The target was a TraB family protein from Thermoplasmata.

Target sequence: MGKKKEKTIVVKTCTICLIGVIHGLEREGEKVKYAFKRMKPDCIAVGIPKEDIAILKKYNEGEIEFETTPYQDYFFECLSSYGKVSIPPKDLLTAYTLSVKEGIPFEPIDLDDEEYATVFTENVSLLSILKSSRRMKKLAKKKFFAQGAEEFVEEWEKWVSPKSFYSVENAREEKMASRLFFLANKHKRILAIIPYQRFDGVLQKITQLKKA

Starting minibinder: GFKARLSGRDAERVFGVVDMVAENEDLKVLLQMILDGEPPEEVEAKLDELKAYYEKRSPDAKFFLQLIQLWFRRGDPELKEDKRELLAEAKAAE

Predicted complex (target, then binder):
């Protein structure tokens, strides 16, 4: 059975539809539109830091141009083997635009910059960064074996994320689950858009919060 | 116009620290002050100076200075090991 990362759960009296998206893959925008039309949420929660909200707004208003890092360029180049890529990510732009059009909250649920820096420095040393830089130099030579976009982003994460980063990714998942659990007090129907690689962890953690 | 990018939450955002140190004299000075054991108040003053300078010039540089400041304040045993390895790199570069 193919792994479709979409799950509807009930937290307290709130229906939450979680979808896992691969940022940059243009068809993910249609996945967002479809989910929005189907469930008609009164809140969109997005697995991005709060600092990204202002960037999406300014871009949508034509006030800034979007750019990528060389690392992101290479990731998107590889991703383009599995489908059309659009930058900025169509899923995020579509979600933001729908929230404005329908007048509903667009809630960031990831760690913010300060929280991320705290968690990162608590779990990853400067020496670990220096040692990991050699893996980035080898990235251009890496041959990926994935047959689809989903397998690719999983293979990519395994290759680029050393074990020391696991605690950081776990903290991101905990934050997103906790934020969704809190937002469930304020809304009846939440569409939650989660990075594909964090979907399973967020689902697991919010399920645990329901049972506590 | 003004260019911006969405924040990355993966490991590659922070891999730029090495490249920034190699290409930025201000960051080299800061790292050397830390490695030399300069008084904490002077290191903090330099950190504050650089964060203020880069606030409107490079949000990425400001973010990396935040990471360096947090590592510095913690006095982590792994940071002690980092100092020895960084000293070896600095001496080899001369």
């Amino acid at each position: 059975m193919g792994k479709k990362k979409e799950k509807t759960i009930v937290v307290k009296t709130c229906t939450i539809c979680l979808i896992g998206v691969i940022h940059g893959l243009e068809r993910e925008g249609e996945k967002v539109k479809y989910a929005f039309k189907r469930m008609k949420p009164d809140c969109i929660a997005v697995g991005i830091p709060k600092e990204d909200i202002a960037i999406l707004k300014k871009y949508n208003e034509g006030e800034i141009e979007f750019e990528t890092t060389p690392y992101q360029d290479y990731f998107f180049e590889c991703l383009s083997s599995y489908g059309k890529v659009s930058i900025p990510p169509k899923d995020l732009l579509t979600a933001y635009t729908l929230s404005v059009k329908e007048g509903i909250p667009f809630e960031p649920i990831d760690l913010d910059d300060e929280e991320y820096a705290t968690v990162f420095t608590e779990n990853v040393s400067l020496l670990s960064i220096l040692k990991s830089s050699r893996r980035m130099k080898k990235l251009a030579k890496k041959k990926f074996f994935a047959q689809g976009a989903e397998e690719f982003v999983e293979e990519w994460e395994k290759w680029v994320s050393p074990k020391s980063f696991y605690s950081v990714e776990n903290a991101r998942e905990e934050k997103m689950a906790s934020r969704l659990f809190f937002l469930a007090n304020k809304h009846k129907r939440i569409l939650a858009i989660i990075p594909y690689q964090r979907f399973d962890g967020v689902l697991q953690k919010i399920t645990q919060l329901k049972k506590a | 116009g003004f260019k911006a990018r969405l924040s990355g939450r993966d490991a590659e955002r922070v891999f730029g620290v090495v490249d920034m140190v190699a290409e930025n004299e201000d960051l080299k000075v800061l790292l050397q002050m830390i490695l030399d054991g300069e008084p904490p108040e002077e290191v903090e003053a330099k950190l504050d100076e650089l964060k203020a300078y880069y606030e409107k010039r490079s949000p990425d540089a400001k973010f990396f200075l935040q990471l360096i400041q947090l590592w510095f304040r913690r006095g982590d045993p792994e940071l002690k090991e980092d100092k020895r390895e960084l000293l070896a790199e600095a001496k080899a570069a001369e």

All structures and binding effects described here were predicted by computer, not measured.

The first design combined L6I, E12D and L67D. The binder's L6, in the N-terminal loop, lay against target D52, I55, L56, F66 and P89. E12 in helix 1 hydrogen-bonded to target Y71, and L67 in helix 4 covered target A117, F120 and T121. The predicted hold on the target became far looser. No reliable pose emerged, though putting a charged aspartate on a largely nonpolar patch was a plausible cost. The starting sequence remained the template, the best design so far and the base for further mutations.

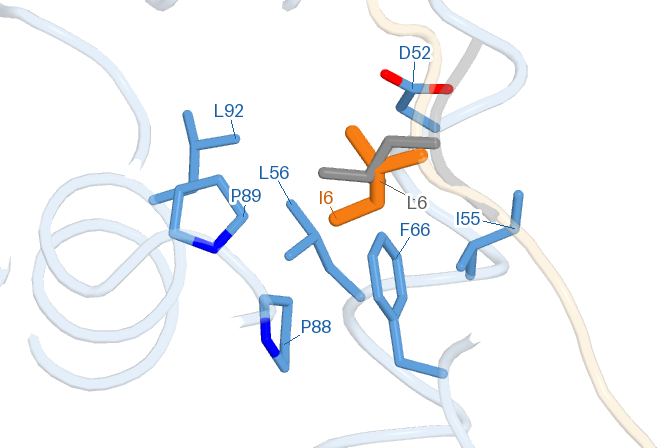
L6I near target I55, L56, F66 and P89, with the old side chain gray, the new one orange and target residues blue. Throughout, dashed lines are the polar contacts of just the one model drawn; the text goes by what most predictions agree on, which may be fewer bonds.

Next came R9Q, R13H and R74A. The binder's R9 and R13 formed salt bridges with target D113, while R74 hydrogen-bonded to target T121. The combination was predicted to be highly unfavorable, and the binder could not be placed with confidence. Losing the positive partners of the target's acidic D113 may have contributed.

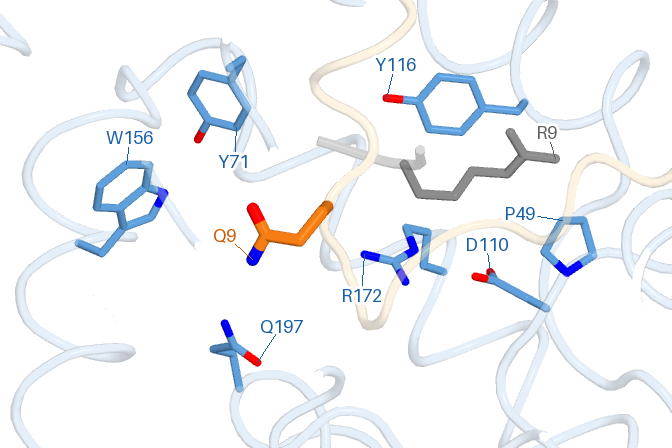
R9Q laid onto the template's pose, near target P49, D110, Y116 and R172.

S7E, V18I and L67N changed a loop serine hydrogen-bonded to target D52, a helix 1 valine touching target L130, and the leucine over target F120. In the model, this design bound far less favorably than the template. Its pose was uncertain, but glutamate could have repelled target D52, and asparagine is a polar substitute for leucine.

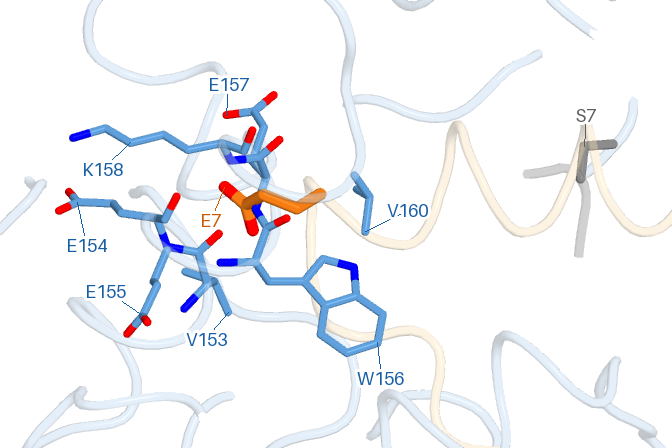
S7E laid onto the template's pose, with target E154, W156, E157 and V160.

Another design carried F2K, L6I and F15A. The binder's F2 paired its backbone with target E65, L6 sat among target I55, L56 and F66, and F15 in helix 1 met target I129, S132 and M136. Against the template, the computed outcome was strongly positive for binding. K2 preserved the backbone pairing, and I6 kept its neighbors except target P89. A15 settled against target Y71 and M136, its backbone hydrogen-bonding to target S133. The small alanine may have let the helix seat more closely, although no mutation was tested alone. This became the template.

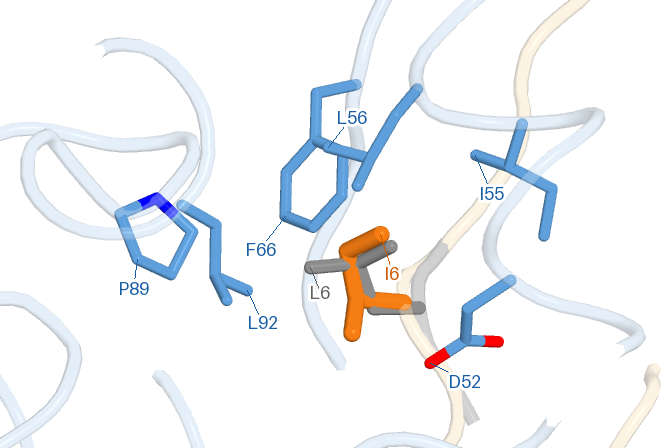
L6I among target D52, I55, L56 and F66.

S7K, D19L and E85D followed. The binder's S7 hydrogen-bonded to target D52, D19 in helix 1 paired with target K137, and E85 in helix 5 paired with target R134 while touching L130. Together the mutations were predicted to weaken binding. The binder shifted: L19 reached target P70, Y71, Y74 and M136, but K7 only grazed target D52 and D85 had no stable partner. The new packing apparently did not repay the lost polar bonds.

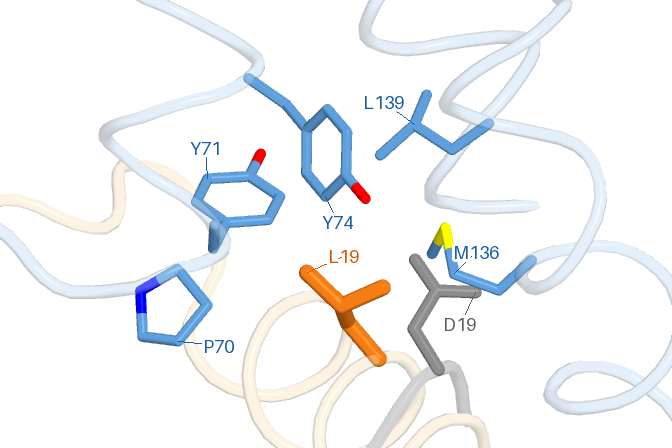
D19L near target P70, Y71, Y74 and M136, with the old binder laid onto the new pose.

The next mutations were R9L, E12Y and L79V. Besides its salt bridge to target D113, R9 lay against target P49, Y116 and R172 and hydrogen-bonded to the target backbone at L111. E12 only brushed target Y71, M136 and W156, as L79 did target L126. Afterward, the predicted affinity was lower. In a shifted pose, L9 met target F66, F76 and P89, Y12 lay around target V160, and V79 made no lasting contact. Arginine's polar bonds may have been keeping the loop in position.

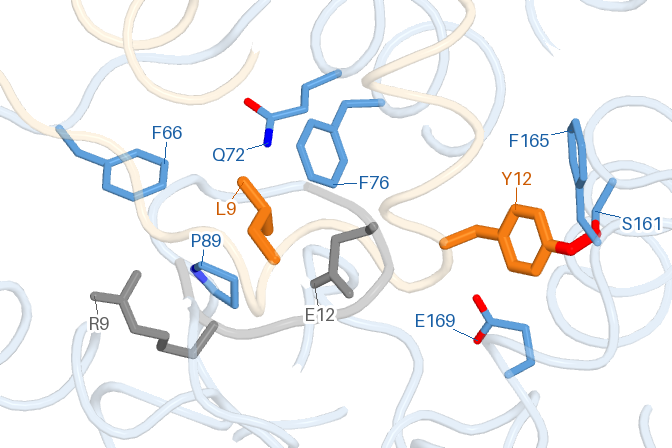
R9L and E12Y near target F66, F76, S161 and E169, with the old binder laid onto the new pose.

R9M, R74V and L86F replaced the same loop arginine, a helix 4 arginine bonded to the backbone of target T121, and a helix 5 leucine against target L126 and L130. The modelled grip loosened. The binder moved again, bringing M9 to target H23, F66, Q72, F76 and P89, while V74 and F86 found no steady partners. Methionine is long and flexible like arginine but cannot form a salt bridge, which could explain part of the loss.

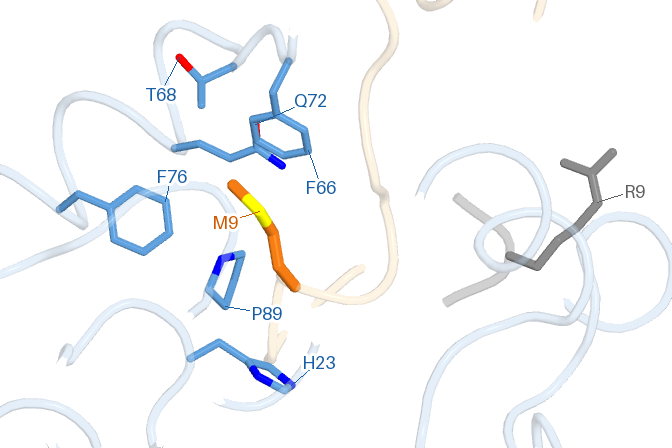
R9M near target H23, F66, F76 and P89, with the old binder laid onto the new pose.

R5A, A15L and L67F came next. The binder's R5 ran along target E67, T68 and T69, A15 faced target Y71 and M136, and L67 covered target A117, F120 and T121. The predicted effect was unfavorable. A5 made only glancing contacts, whereas L15 added target S132 and F67 kept leucine's partners. Lost loop packing or extra bulk under the helices might have been responsible.

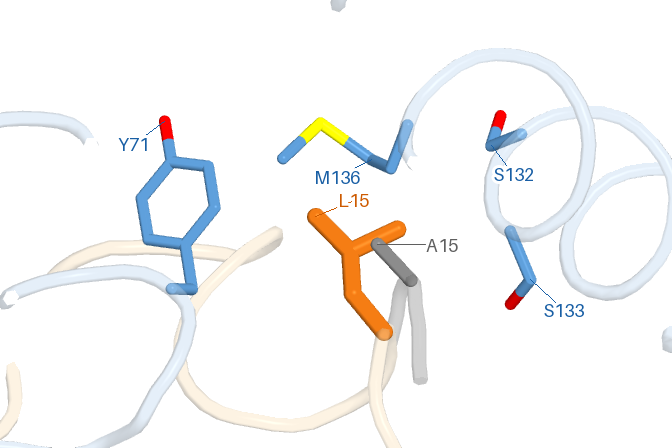
A15L beside target Y71, S132, S133 and M136.

K2W, R5H and A15M altered the lysine paired by its backbone with target E65, the arginine along target E67 to T69, and the alanine facing target M136. The modelled design bound much less favorably than the template. W2 touched target I64 but lost the backbone pairing. H5 held only target E67, hydrogen-bonding to its backbone, and M15 gained target S132 but lost the bond to S133. Larger side chains at positions 2 and 15 may have disturbed the backbone's fit.

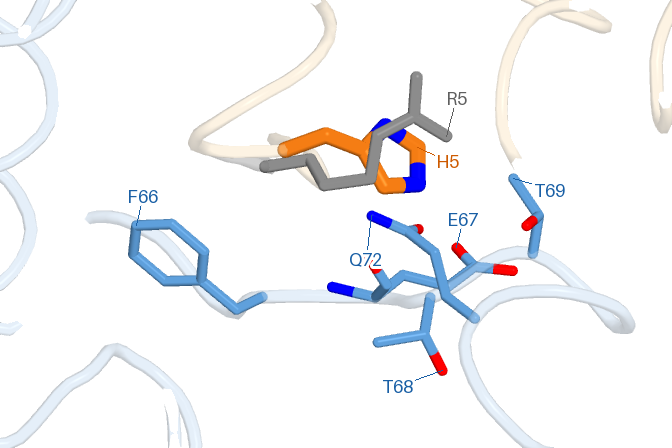
R5H beside target F66, E67, T68 and T69.

V14I and G16M in helix 1 were combined with F63L in helix 4. V14 touched target I129, G16 skimmed target Y71, and F63 rested on target Y116, A117 and F120. The computed outcome was strongly negative for binding. With no dependable pose, the cause was unclear, though crowding along helix 1 and the loss of an aromatic ring were both candidates.

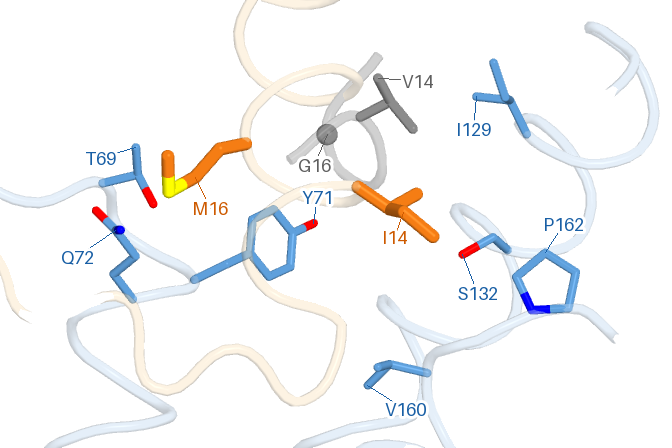
V14I and G16M laid onto the template's pose, near target Y71, Q72, I129 and S132.

L67E, E85K and E89F changed the leucine over target F120 and the helix 5 glutamates that formed salt bridges with target R134. They were predicted to weaken binding sharply, and no trustworthy pose resulted. Likely costs included a charge on a nonpolar patch and a lysine facing the target's positive R134.

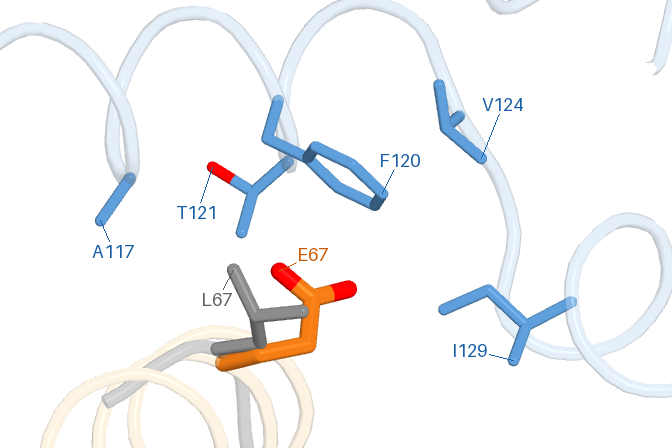
L67E laid onto the template's pose, near target A117, F120 and T121.

Then came I6L, D10G and D82G. The binder's I6 lay against target D52, I55, L56 and F66, and D10, just before helix 1, grazed target Y116 and F165. D82 in helix 5 touched target L126 and hydrogen-bonded to the backbone of target L127. After these mutations, the predicted affinity was higher. L6 regained target P89, G10 made a backbone hydrogen bond to target Y116, and G82 kept only faint contacts. Nearby, S7 gained a hydrogen bond to target D113, and R9 a salt bridge to target D110. Glycine's flexibility and lack of charge may have helped the loop fit this acidic surface. The design became the template.

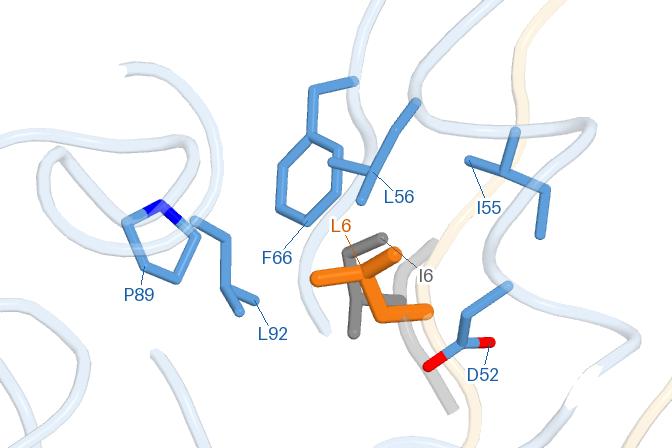
I6L among target I55, L56, F66 and P89.

K2E, K3R and W71E followed. K2 paired with the backbone of target E65, and K3 leaned on target E67. W71 in helix 4 lay against target T121, S125 and L126, hydrogen-bonding to the target backbone at T121 and V124. The predicted hold tightened. E2 kept the pairing and added target I64, R3 stayed on target E67, and E71 hydrogen-bonded to the backbone of target L126. The binder's L67 also traded target A117 and F120 for L126. Glutamate can accept a bond from an exposed backbone NH, which may have suited this target loop. All three mutations entered the template.

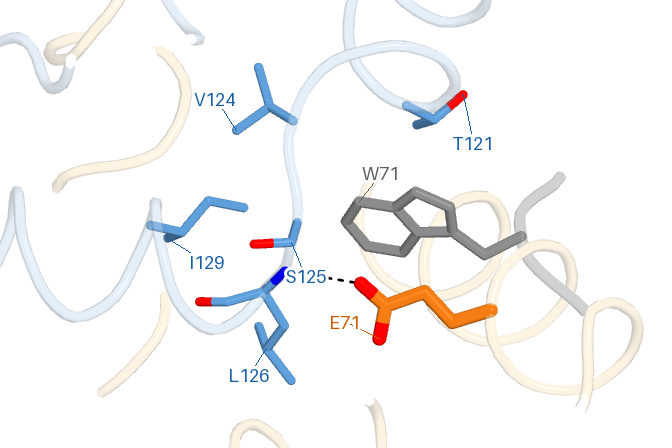
W71E beside target T121, V124, S125 and L126.

S7D, A11F and L70R replaced the serine bonded to target D52 and D113, a helix 1 alanine against target V160, and a helix 4 leucine on target T121 and E122. The set was computed to be very unfavorable. F11 reached target F120, S132, M136 and F165, and R70 touched target T118 and T121, but D7 had no stable contact and R9 lost target D110. The target's acids probably repelled the aspartate.

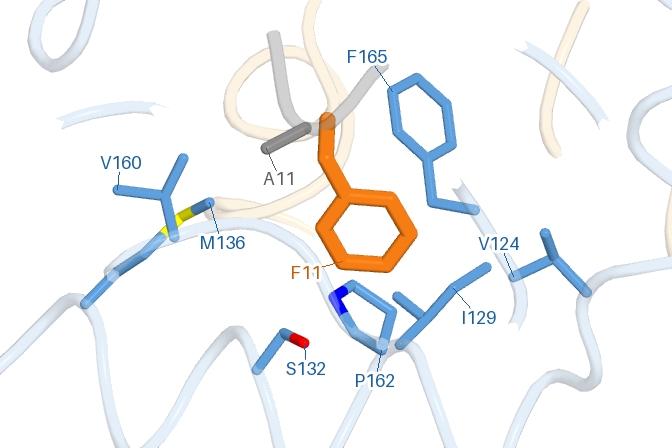
A11F among target S132, M136, V160 and F165.

Another design combined L6Y, F64Y and Q66M. L6 occupied the patch around target I55, L56 and F66. In helix 4, F64 brushed target L126 and Q66 lay on target A117 and T121. In the model, it bound far less favorably than the template. Y6 kept leucine's partners and added target L92, Y64 had no steady contact, and M66 retained only target A117. Tyrosine may have crowded the loop, but the contacts did not readily explain so large a drop.

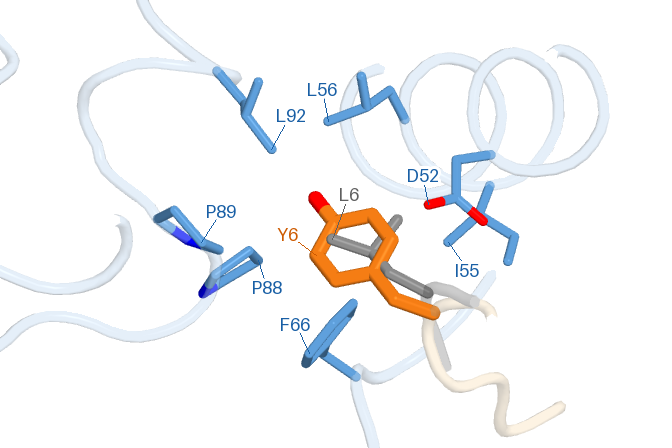
L6Y among target I55, L56, F66, P89 and L92.

The best design overall was the template produced by K2E, K3R and W71E. Predicted to bind far better than the start, it differed from that sequence by F2E, K3R, D10G, F15A, W71E and D82G.

Final sequence: GERARLSGRGAERVAGVVDMVAENEDLKVLLQMILDGEPPEEVEAKLDELKAYYEKRSPDAKFFLQLIQLEFRRGDPELKEGKRELLAEAKAAE

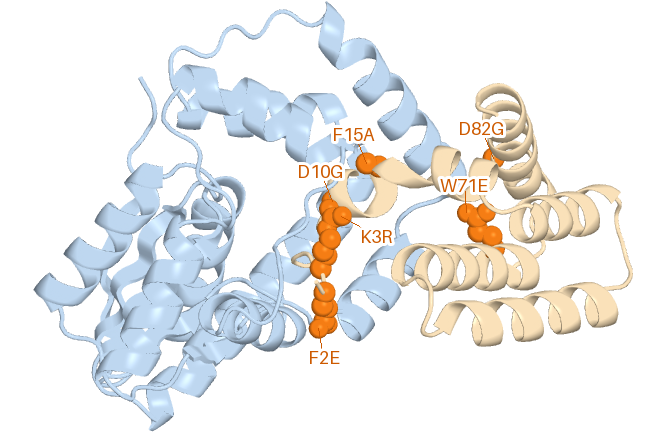
The final complex, with the target pale blue, the binder pale orange and side chains that differ from the start as orange spheres.

Because mutations came in groups, preferences at single positions remained inferences. The predictions favored a binder loop whose backbone at positions 2 and 4 paired with target E65 and E67, followed by leucine or isoleucine at 6 against target I55, L56 and F66. They favored serine at 7 and arginine at 9 to meet the target's acidic D52, D110 and D113, with glycine at 10.

Along the binder's helices, they favored compact nonpolar residues, valine at 14 and alanine at 15, and hydrophobic F63, L67, L70 and L86 against the target stretch from A117 to L130. Glutamate suited position 71, by the backbone of target L126, and positions 85 and 89, opposite target R134. The predictions argued against charge at binder position 7, loss of arginine at 5 or 9, bulk at 15, tyrosine at 6, and polar residues at 67.